The starting design was a 120-residue nanobody directed at a response regulator receiver domain-containing protein from Alkalimonas. All structures and binding effects described here were inferred by computation, not observed experimentally.

Target sequence: MTTARVLLLDDDSYMLNAYQRMLRAAPYPCHFEQSCSQARQFLAEHPTELLLIDYLMPEQNGLDFCKGQSAWAMATRCYLLSGMETTSEMQQAVTQGLIQGILTKPITKAELLAFLHQQLS

Starting nanobody: QVQLVESGGGLVQAGGSLRLSCAASGSTVSDFVMGWYRQAPGKQREVVATSTPLGITDYADSVKGRFTISRDNDKNTVDLQMNNLKPEDTADYYCRALLFNRYGPPKTYWGQGTQVTVSS

The two are predicted to dock like this:
């Protein structure tokens, strides 16, 4: 069974479709989820190197998702996707190692592919 | 500390061409995702073109076929060749250098910008 090395979580199906198109030719297996509950199930069942997670989600914001999953995140590097200014809470989470960093939305195909290459090669 | 200085802006007639140049100092551009961005009055800054260390380029739909991003690692520059310019291309143009780290946040550096005005 092929394990995805990347999980992208965003509740906006339009954004997920865009990410799927950007990553169609990526040399790394990528998995996409729209809900926090399905993402939690995926992470519990599959070793995952990299989590990209949208910050603004109605069920649970992406930062709180990462904080609640820190036990499995010892093997998973988490990055927030955010279109807003970095908050002091986000900066503190980076300092504490709960997340690895913040990627600014909108992100281009070239930027996303370059990021994945740096993270996975 | 990386510093970026843009040049080549100015006034040009519609249909004309300009070449913008971004000179980097303090580090080489070879490891950075380099980009050109623009901001017209009253609008949000938008990406125009991106170039990665592995040679992947990407362009905004509005400039595809007219603009070409290129880098010169020997001169430590990243250029934007702008052909068939339209009044809609009028904006401040900014160079950006982005370094992704395997562990930790990405590092971003911006230039101060150069003004491009396209008259009809």
């Amino acid at each position: 069974m092929t394990t995805a090395r990347v999980l992208l979580l965003d509740d906006d199906s339009y954004m997920l479709n865009a990410y799927q198109r950007m990553l169609r030719a990526a040399p790394y297996p990528c998995h996409f989820e729209q809900s926090c509950s399905q993402a939690r199930q995926f992470l519990a069942e599959h070793p995952t190197e990299l989590l990209l997670i949208d910050y603004l989600m109605p069920e649970q914001n992406g930062l709180d998702f990462c904080k609640g999953q820190s036990a499995w995140a010892m093997a998973t590097r988490c990055y927030l996707l955010s279109g807003m200014e970095t908050t002091s809470e986000m900066q503190q989470a980076v300092t504490q190692g709960l997340i690895q960093g913040i990627l600014t939305k909108p992100i281009t195909k070239a930027e996303l592919l370059a990021f994945l290459h740096q993270q996975l090669s | 500390q990386v510093q970026l200085v843009e040049s080549g802006g100015g006034l040009v007639q519609a249909g004309g061409s300009l070449r913008l140049s971004c000179a980097a100092s303090g580090s080489t551009v070879s490891d950075f995702v380099m980009g050109w961005y623009r901001q017209a009055p009253g609008k949000q800054r938008e990406v125009v073109a991106t170039s990665t260390p592995l040679g992947i380029t990407d362009y905004a739909d509005s400039v595809k076929g007219r603009f070409t991003i290129s880098r010169d690692n020997d001169k430590n520059t990243v250029d934007l060749q702008m052909n068939n310019l339209k009044p809609e291309d009028t904006a401040d143009y900014y160079c950006r250098a982005l370094l992704f780290n395997r562990y930790g946040p990405p590092k971003t550096y911006w230039g101060q910008g150069t003004q491009v005005t396209v008259s009809s």

Residues are numbered sequentially along each chain, not by an antibody scheme. The nanobody lay along the target's C-terminal helix. Its CDR2 covered target A110, L113, A114 and H117, while framework Y37 hydrogen-bonded to target E111 and framework V47 rested on target T108. CDR3 ran from the helix to the strand residues R77, Y79 and L103 of the target. Each mutant was built on the current lead, initially this design, and compared with it.

## Mutant 1: D58N and N101Y

In CDR2, D58 lay against target A110 and hydrogen-bonded to the backbone of K109. In CDR3, N101 bonded through its backbone to target Y79 and Q119. Swapping both yielded a binder predicted to grip less firmly than the current lead, and the pair was dropped. The mutant could not be placed reliably. Either the lost charge or the added bulk could have been responsible.

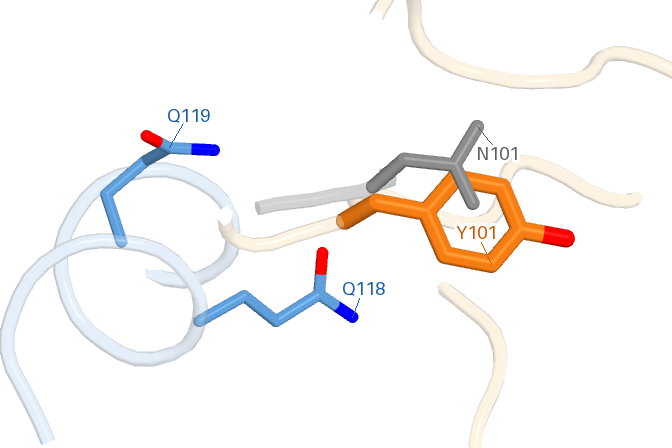
N101Y near target Q118 and Q119, with the old side chain in gray, the new one in orange and target residues in blue. Dashes in these pictures mark polar contacts in a single prediction; the description keeps to bonds found in a majority of the models.

## Mutant 2: R102L

R102 in CDR3 made backbone hydrogen bonds to target Y79 and Q119. Its side chain bonded to the backbone of target Q119 and S121, but also lay near the like-charged R77. With R102L, binding would probably be compromised, so arginine stayed. No dependable pose emerged. Leucine removed the possible repulsion but cannot donate side-chain hydrogen bonds, suggesting that polarity mattered more here.

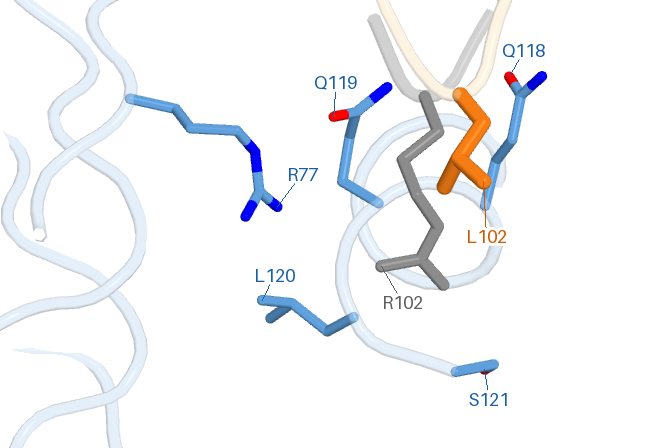
R102L with target R77 and Q118 through S121.

## Mutant 3: L54Y and N101R

L54 in CDR2 rested on target H117, and the backbone of N101 bonded to target Y79 and Q119. The double swap improved predicted binding and became the current lead. Y54 covered both A114 and H117 of the target. R101 kept only the Q119 bond, and R102 lost its bond to target S121. The broader aromatic contact with the helix was a plausible reason, although neither swap was tested alone.

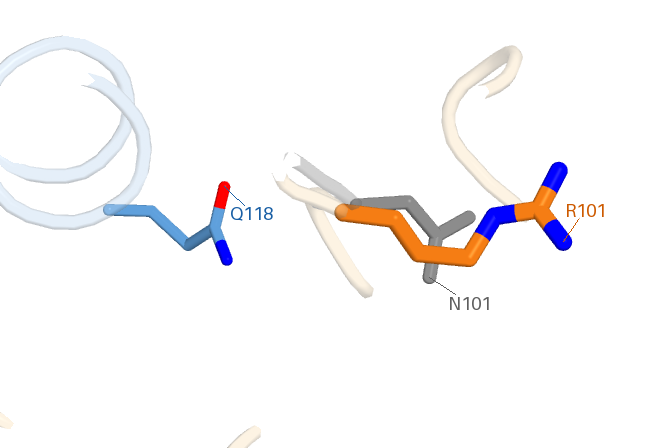
N101R beside target Q118.

## Mutant 4: Y103D

Y103 in CDR3 lay against target R77. Y103D gave a binder expected to hold the target less firmly, and it was set aside. Aspartate found no lasting partner, although D58 gained contacts with target K109 and A110. An opposite charge might seem ideal near arginine, but the short side chain apparently could not replace a broad ring.

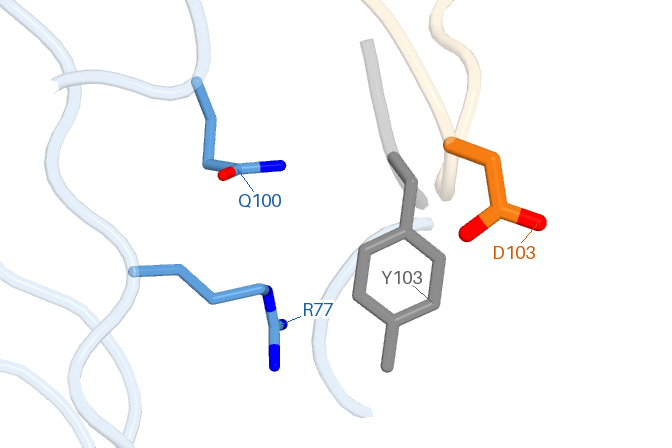
Y103D with target R77 and Q100.

## Mutant 5: F100V

F100 in CDR3 nestled among target L103, A114, F115 and Q118, between strand and helix. F100V would probably compromise binding severely and was not kept. The mutant's placement was uncertain. Valine is also hydrophobic, but was likely too small to span this largely nonpolar patch.

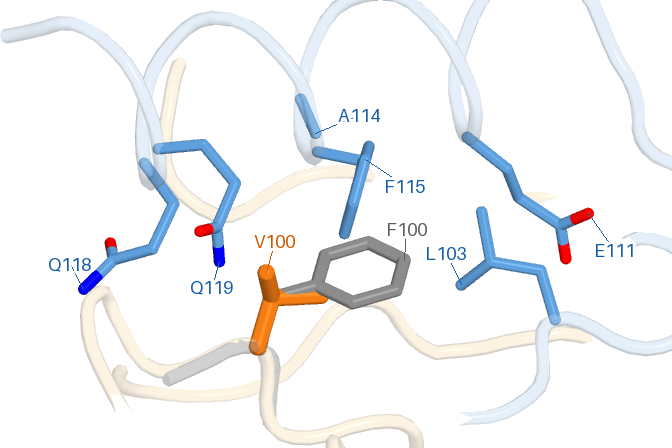
F100V with target L103, E111, A114, F115, Q118 and Q119.

## Mutant 6: L98S

L98 in CDR3 only grazed target E111. L98S greatly reduced predicted binding, so leucine remained. No reliable complex was obtained. So slight a contact did not explain the loss; leucine may have supported the loop's shape.

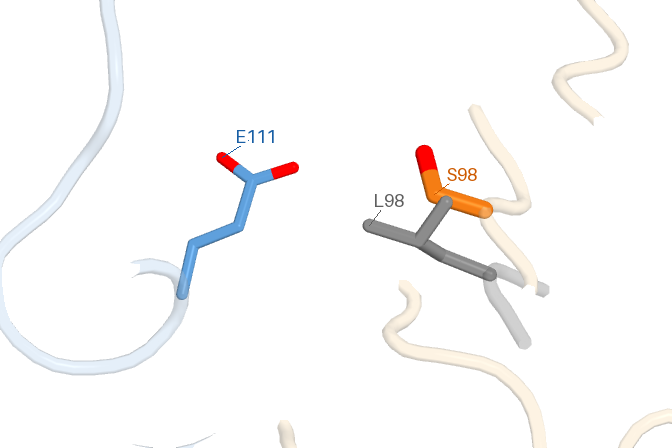
L98S beside target E111.

## Mutant 7: P106L

P106 in CDR3 brushed target Y79, I102 and L103. P106L produced a binder predicted to grip far less firmly and was discarded. Its position on the target was unresolved. Proline restricts the backbone, and that stiffness may have mattered more than its faint contacts.

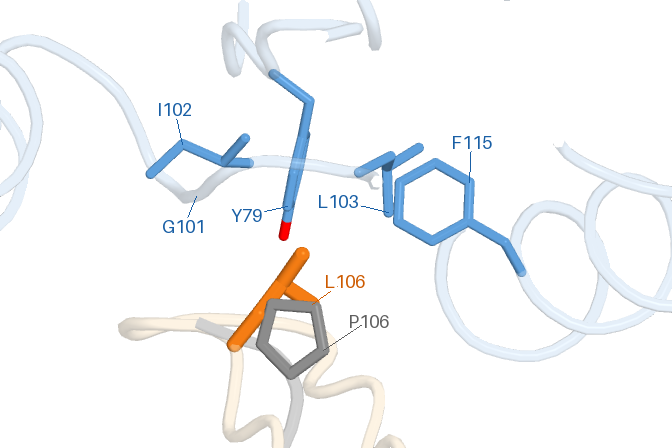
P106L with target Y79, G101, I102, L103 and F115.

## Mutant 8: R101P

R101 engaged target Q119 through its backbone. With R101P, binding would probably be improved, and this mutant became the current lead. Proline preserved that hydrogen bond. Target Q118 also gained a bond from the backbone of D31 in CDR1, along with a bond and packing from Y54. Since position 101 bound through its main chain, proline may have steadied a useful loop shape without sacrificing a side-chain contact.

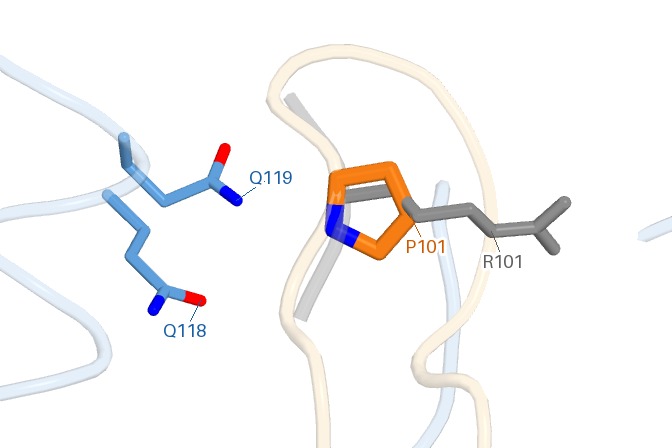
R101P with target Q118 and Q119.

## Mutant 9: L99G and Y103R

L99 in CDR3 lightly touched target Q118, while Y103 leaned on target R77. Together the swaps sharply reduced computed binding, and neither was retained. No convincing pose was found. Glycine could have loosened the loop and arginine could have repelled R77, but their effects were inseparable.

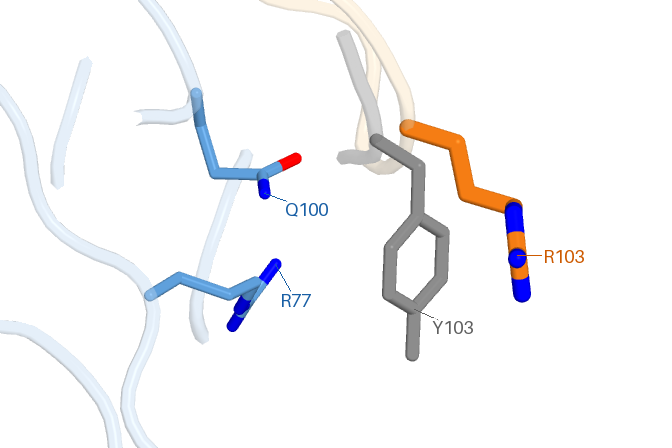
Y103R with target R77 and Q100.

## Mutant 10: R102K

R102 now made a backbone hydrogen bond to target R77, with their positive charges still close. R102K yielded a binder predicted to grip about as firmly, leaving the current lead unchanged. Lysine kept the bond and packed against R77. Taken with R102L, this suggested that a long, positively charged hydrogen-bond donor suited the position.

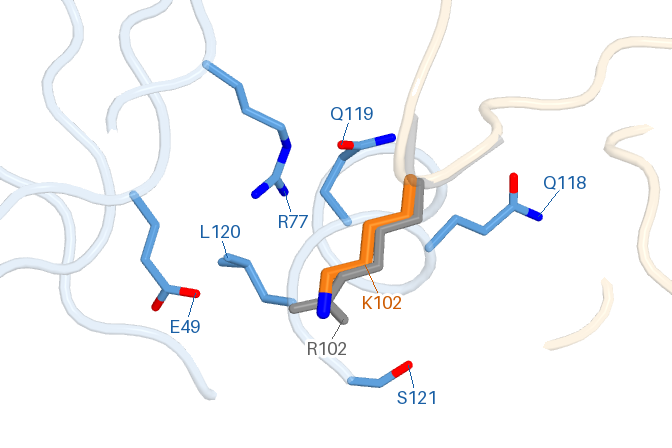
R102K with target E49, R77 and Q118 through S121.

## Mutant 11: F100K and Y103T

F100 sat against target L103, A114, F115 and Q118, with backbone bonds to Q118 and Q119. Y103 contacted target R77. Making both swaps would probably impair binding greatly, and they were dropped. The mutant had no trustworthy pose. It lost both aromatic rings and risked placing a charge in a nonpolar patch; either could have contributed.

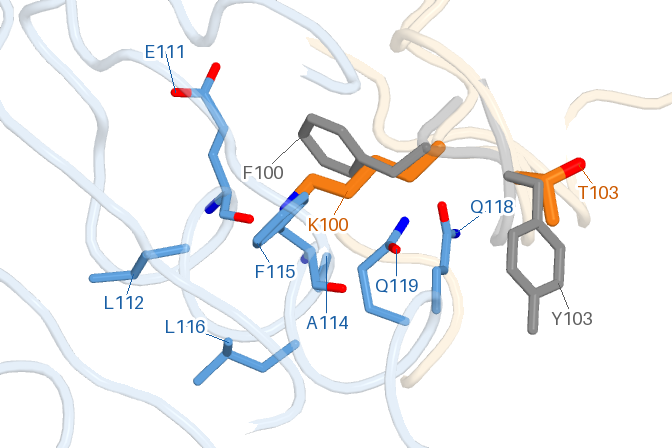
The F100K and Y103T mutant laid onto the earlier design's pose, with target E111, A114, F115, Q118 and Q119.

## Mutant 12: G104S

G104 in CDR3 made backbone hydrogen bonds to target Y79 and Q100. G104S improved predicted binding and was carried forward as the current lead. Serine only skimmed those residues, but the backbone of Y103 now bonded to target Q100. R102 packed against target R77, while F100 lost contact with target A114. Serine's own contacts did not explain the gain, which may have come from a subtle repositioning of the loop.

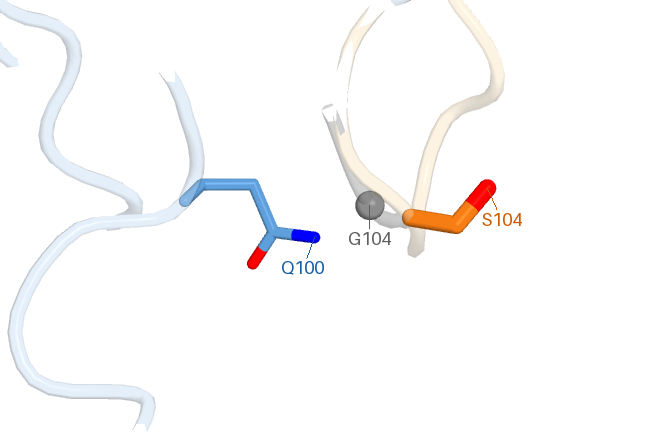
G104S beside target Q100.

## Mutant 13: Y54S and D58N

Y54 covered target A114, H117 and Q118 and hydrogen-bonded to Q118. D58 lay against target A110 and bonded to the backbone of K109 and A110. The double swap gave a binder expected to grip much less firmly and was not adopted. It could not be positioned with confidence. Serine offers little packing surface, and asparagine lacks the negative charge that suits the start of a helix, but neither swap was isolated.

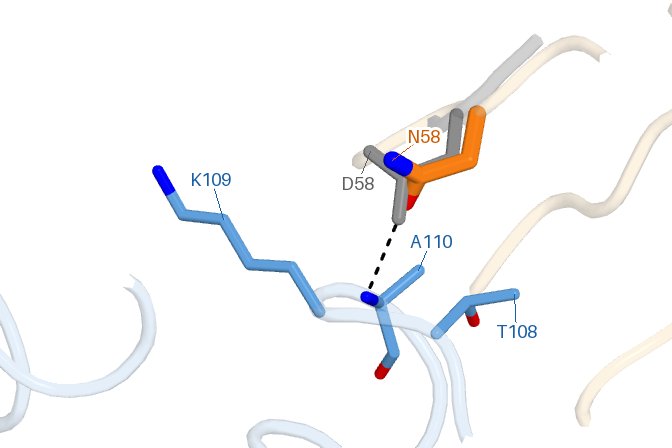
D58N with target T108, K109 and A110.

## Mutant 14: R96H and L99H

R96 in CDR3 formed a salt bridge with target E111, and L99 grazed target Q118. These swaps would probably compromise binding heavily, so both were discarded. The histidines made only marginal contact with E111 and Q118, respectively. R102 stopped packing on target R77 but bonded to the Q118 backbone, while F100 and P106 gained packing on target A114 and L103. Histidine is shorter than arginine and mostly neutral, making the lost salt bridge a likely cause, though L99H may have contributed.

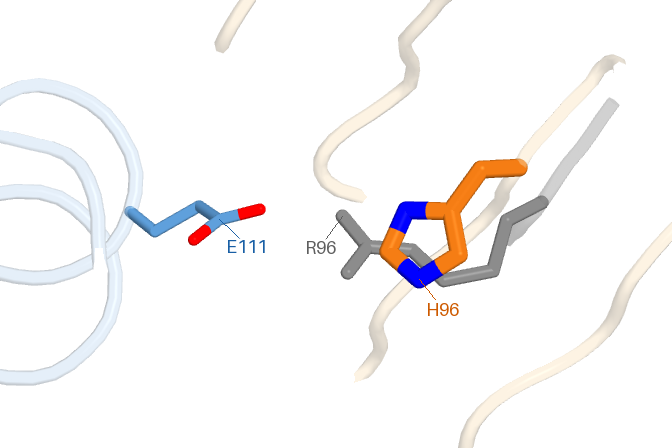
R96H beside target E111.

## Mutant 15: T52I and Y103G

T52 in CDR2 lay on target A110 and A114. Y103 packed against target R77 and made a backbone bond to Q100. The combination greatly reduced modelled binding and was not kept. No reliable arrangement emerged. Isoleucine may have crowded the helix, or glycine may have cost the loop both packing and stiffness.

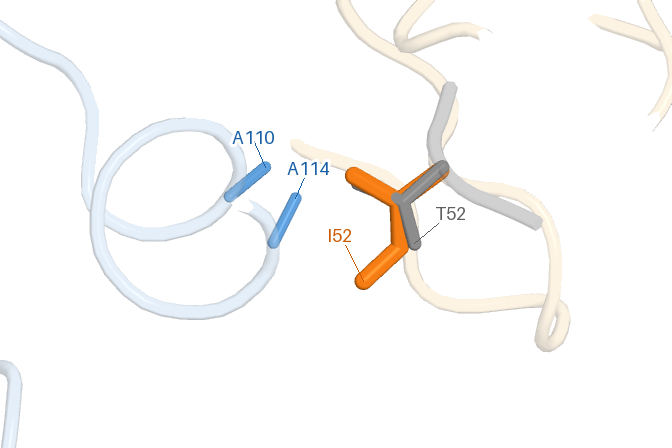
T52I with target A110 and A114.

## The resulting design

The best design was mutant 12, which differed from the start by L54Y, N101P and G104S. It was predicted to bind far better than the starting nanobody, with moderate confidence in the modelled interface.

Final nanobody: QVQLVESGGGLVQAGGSLRLSCAASGSTVSDFVMGWYRQAPGKQREVVATSTPYGITDYADSVKGRFTISRDNDKNTVDLQMNNLKPEDTADYYCRALLFPRYSPPKTYWGQGTQVTVSS

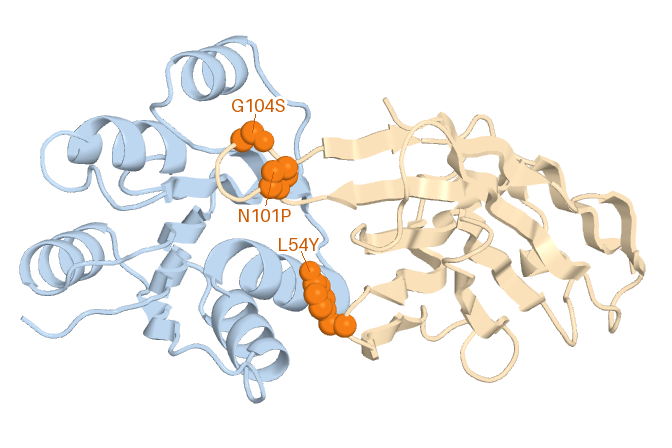
The whole final complex, with the target in pale blue, the binder in pale orange and side chains differing from the start as orange spheres.

The predictions favored aromatic side chains at binder position 100, against target L103, F115 and Q118, and at 103, against target R77. Within CDR3 they also favored leucine at 98, proline at 101 and 106, arginine or lysine at 102, and serine over glycine at 104. The best model paired R96 with target E111, Y54 with target A114, H117 and Q118, and D58 with the start of the helix, while small T52 fitted against its alanines. Evidence for these last four came only from paired swaps.

The changes to avoid, according to the predictions, were shrinking the CDR3 aromatics, making position 102 nonpolar, and treating lightly contacting residues such as L98 and P106 as dispensable.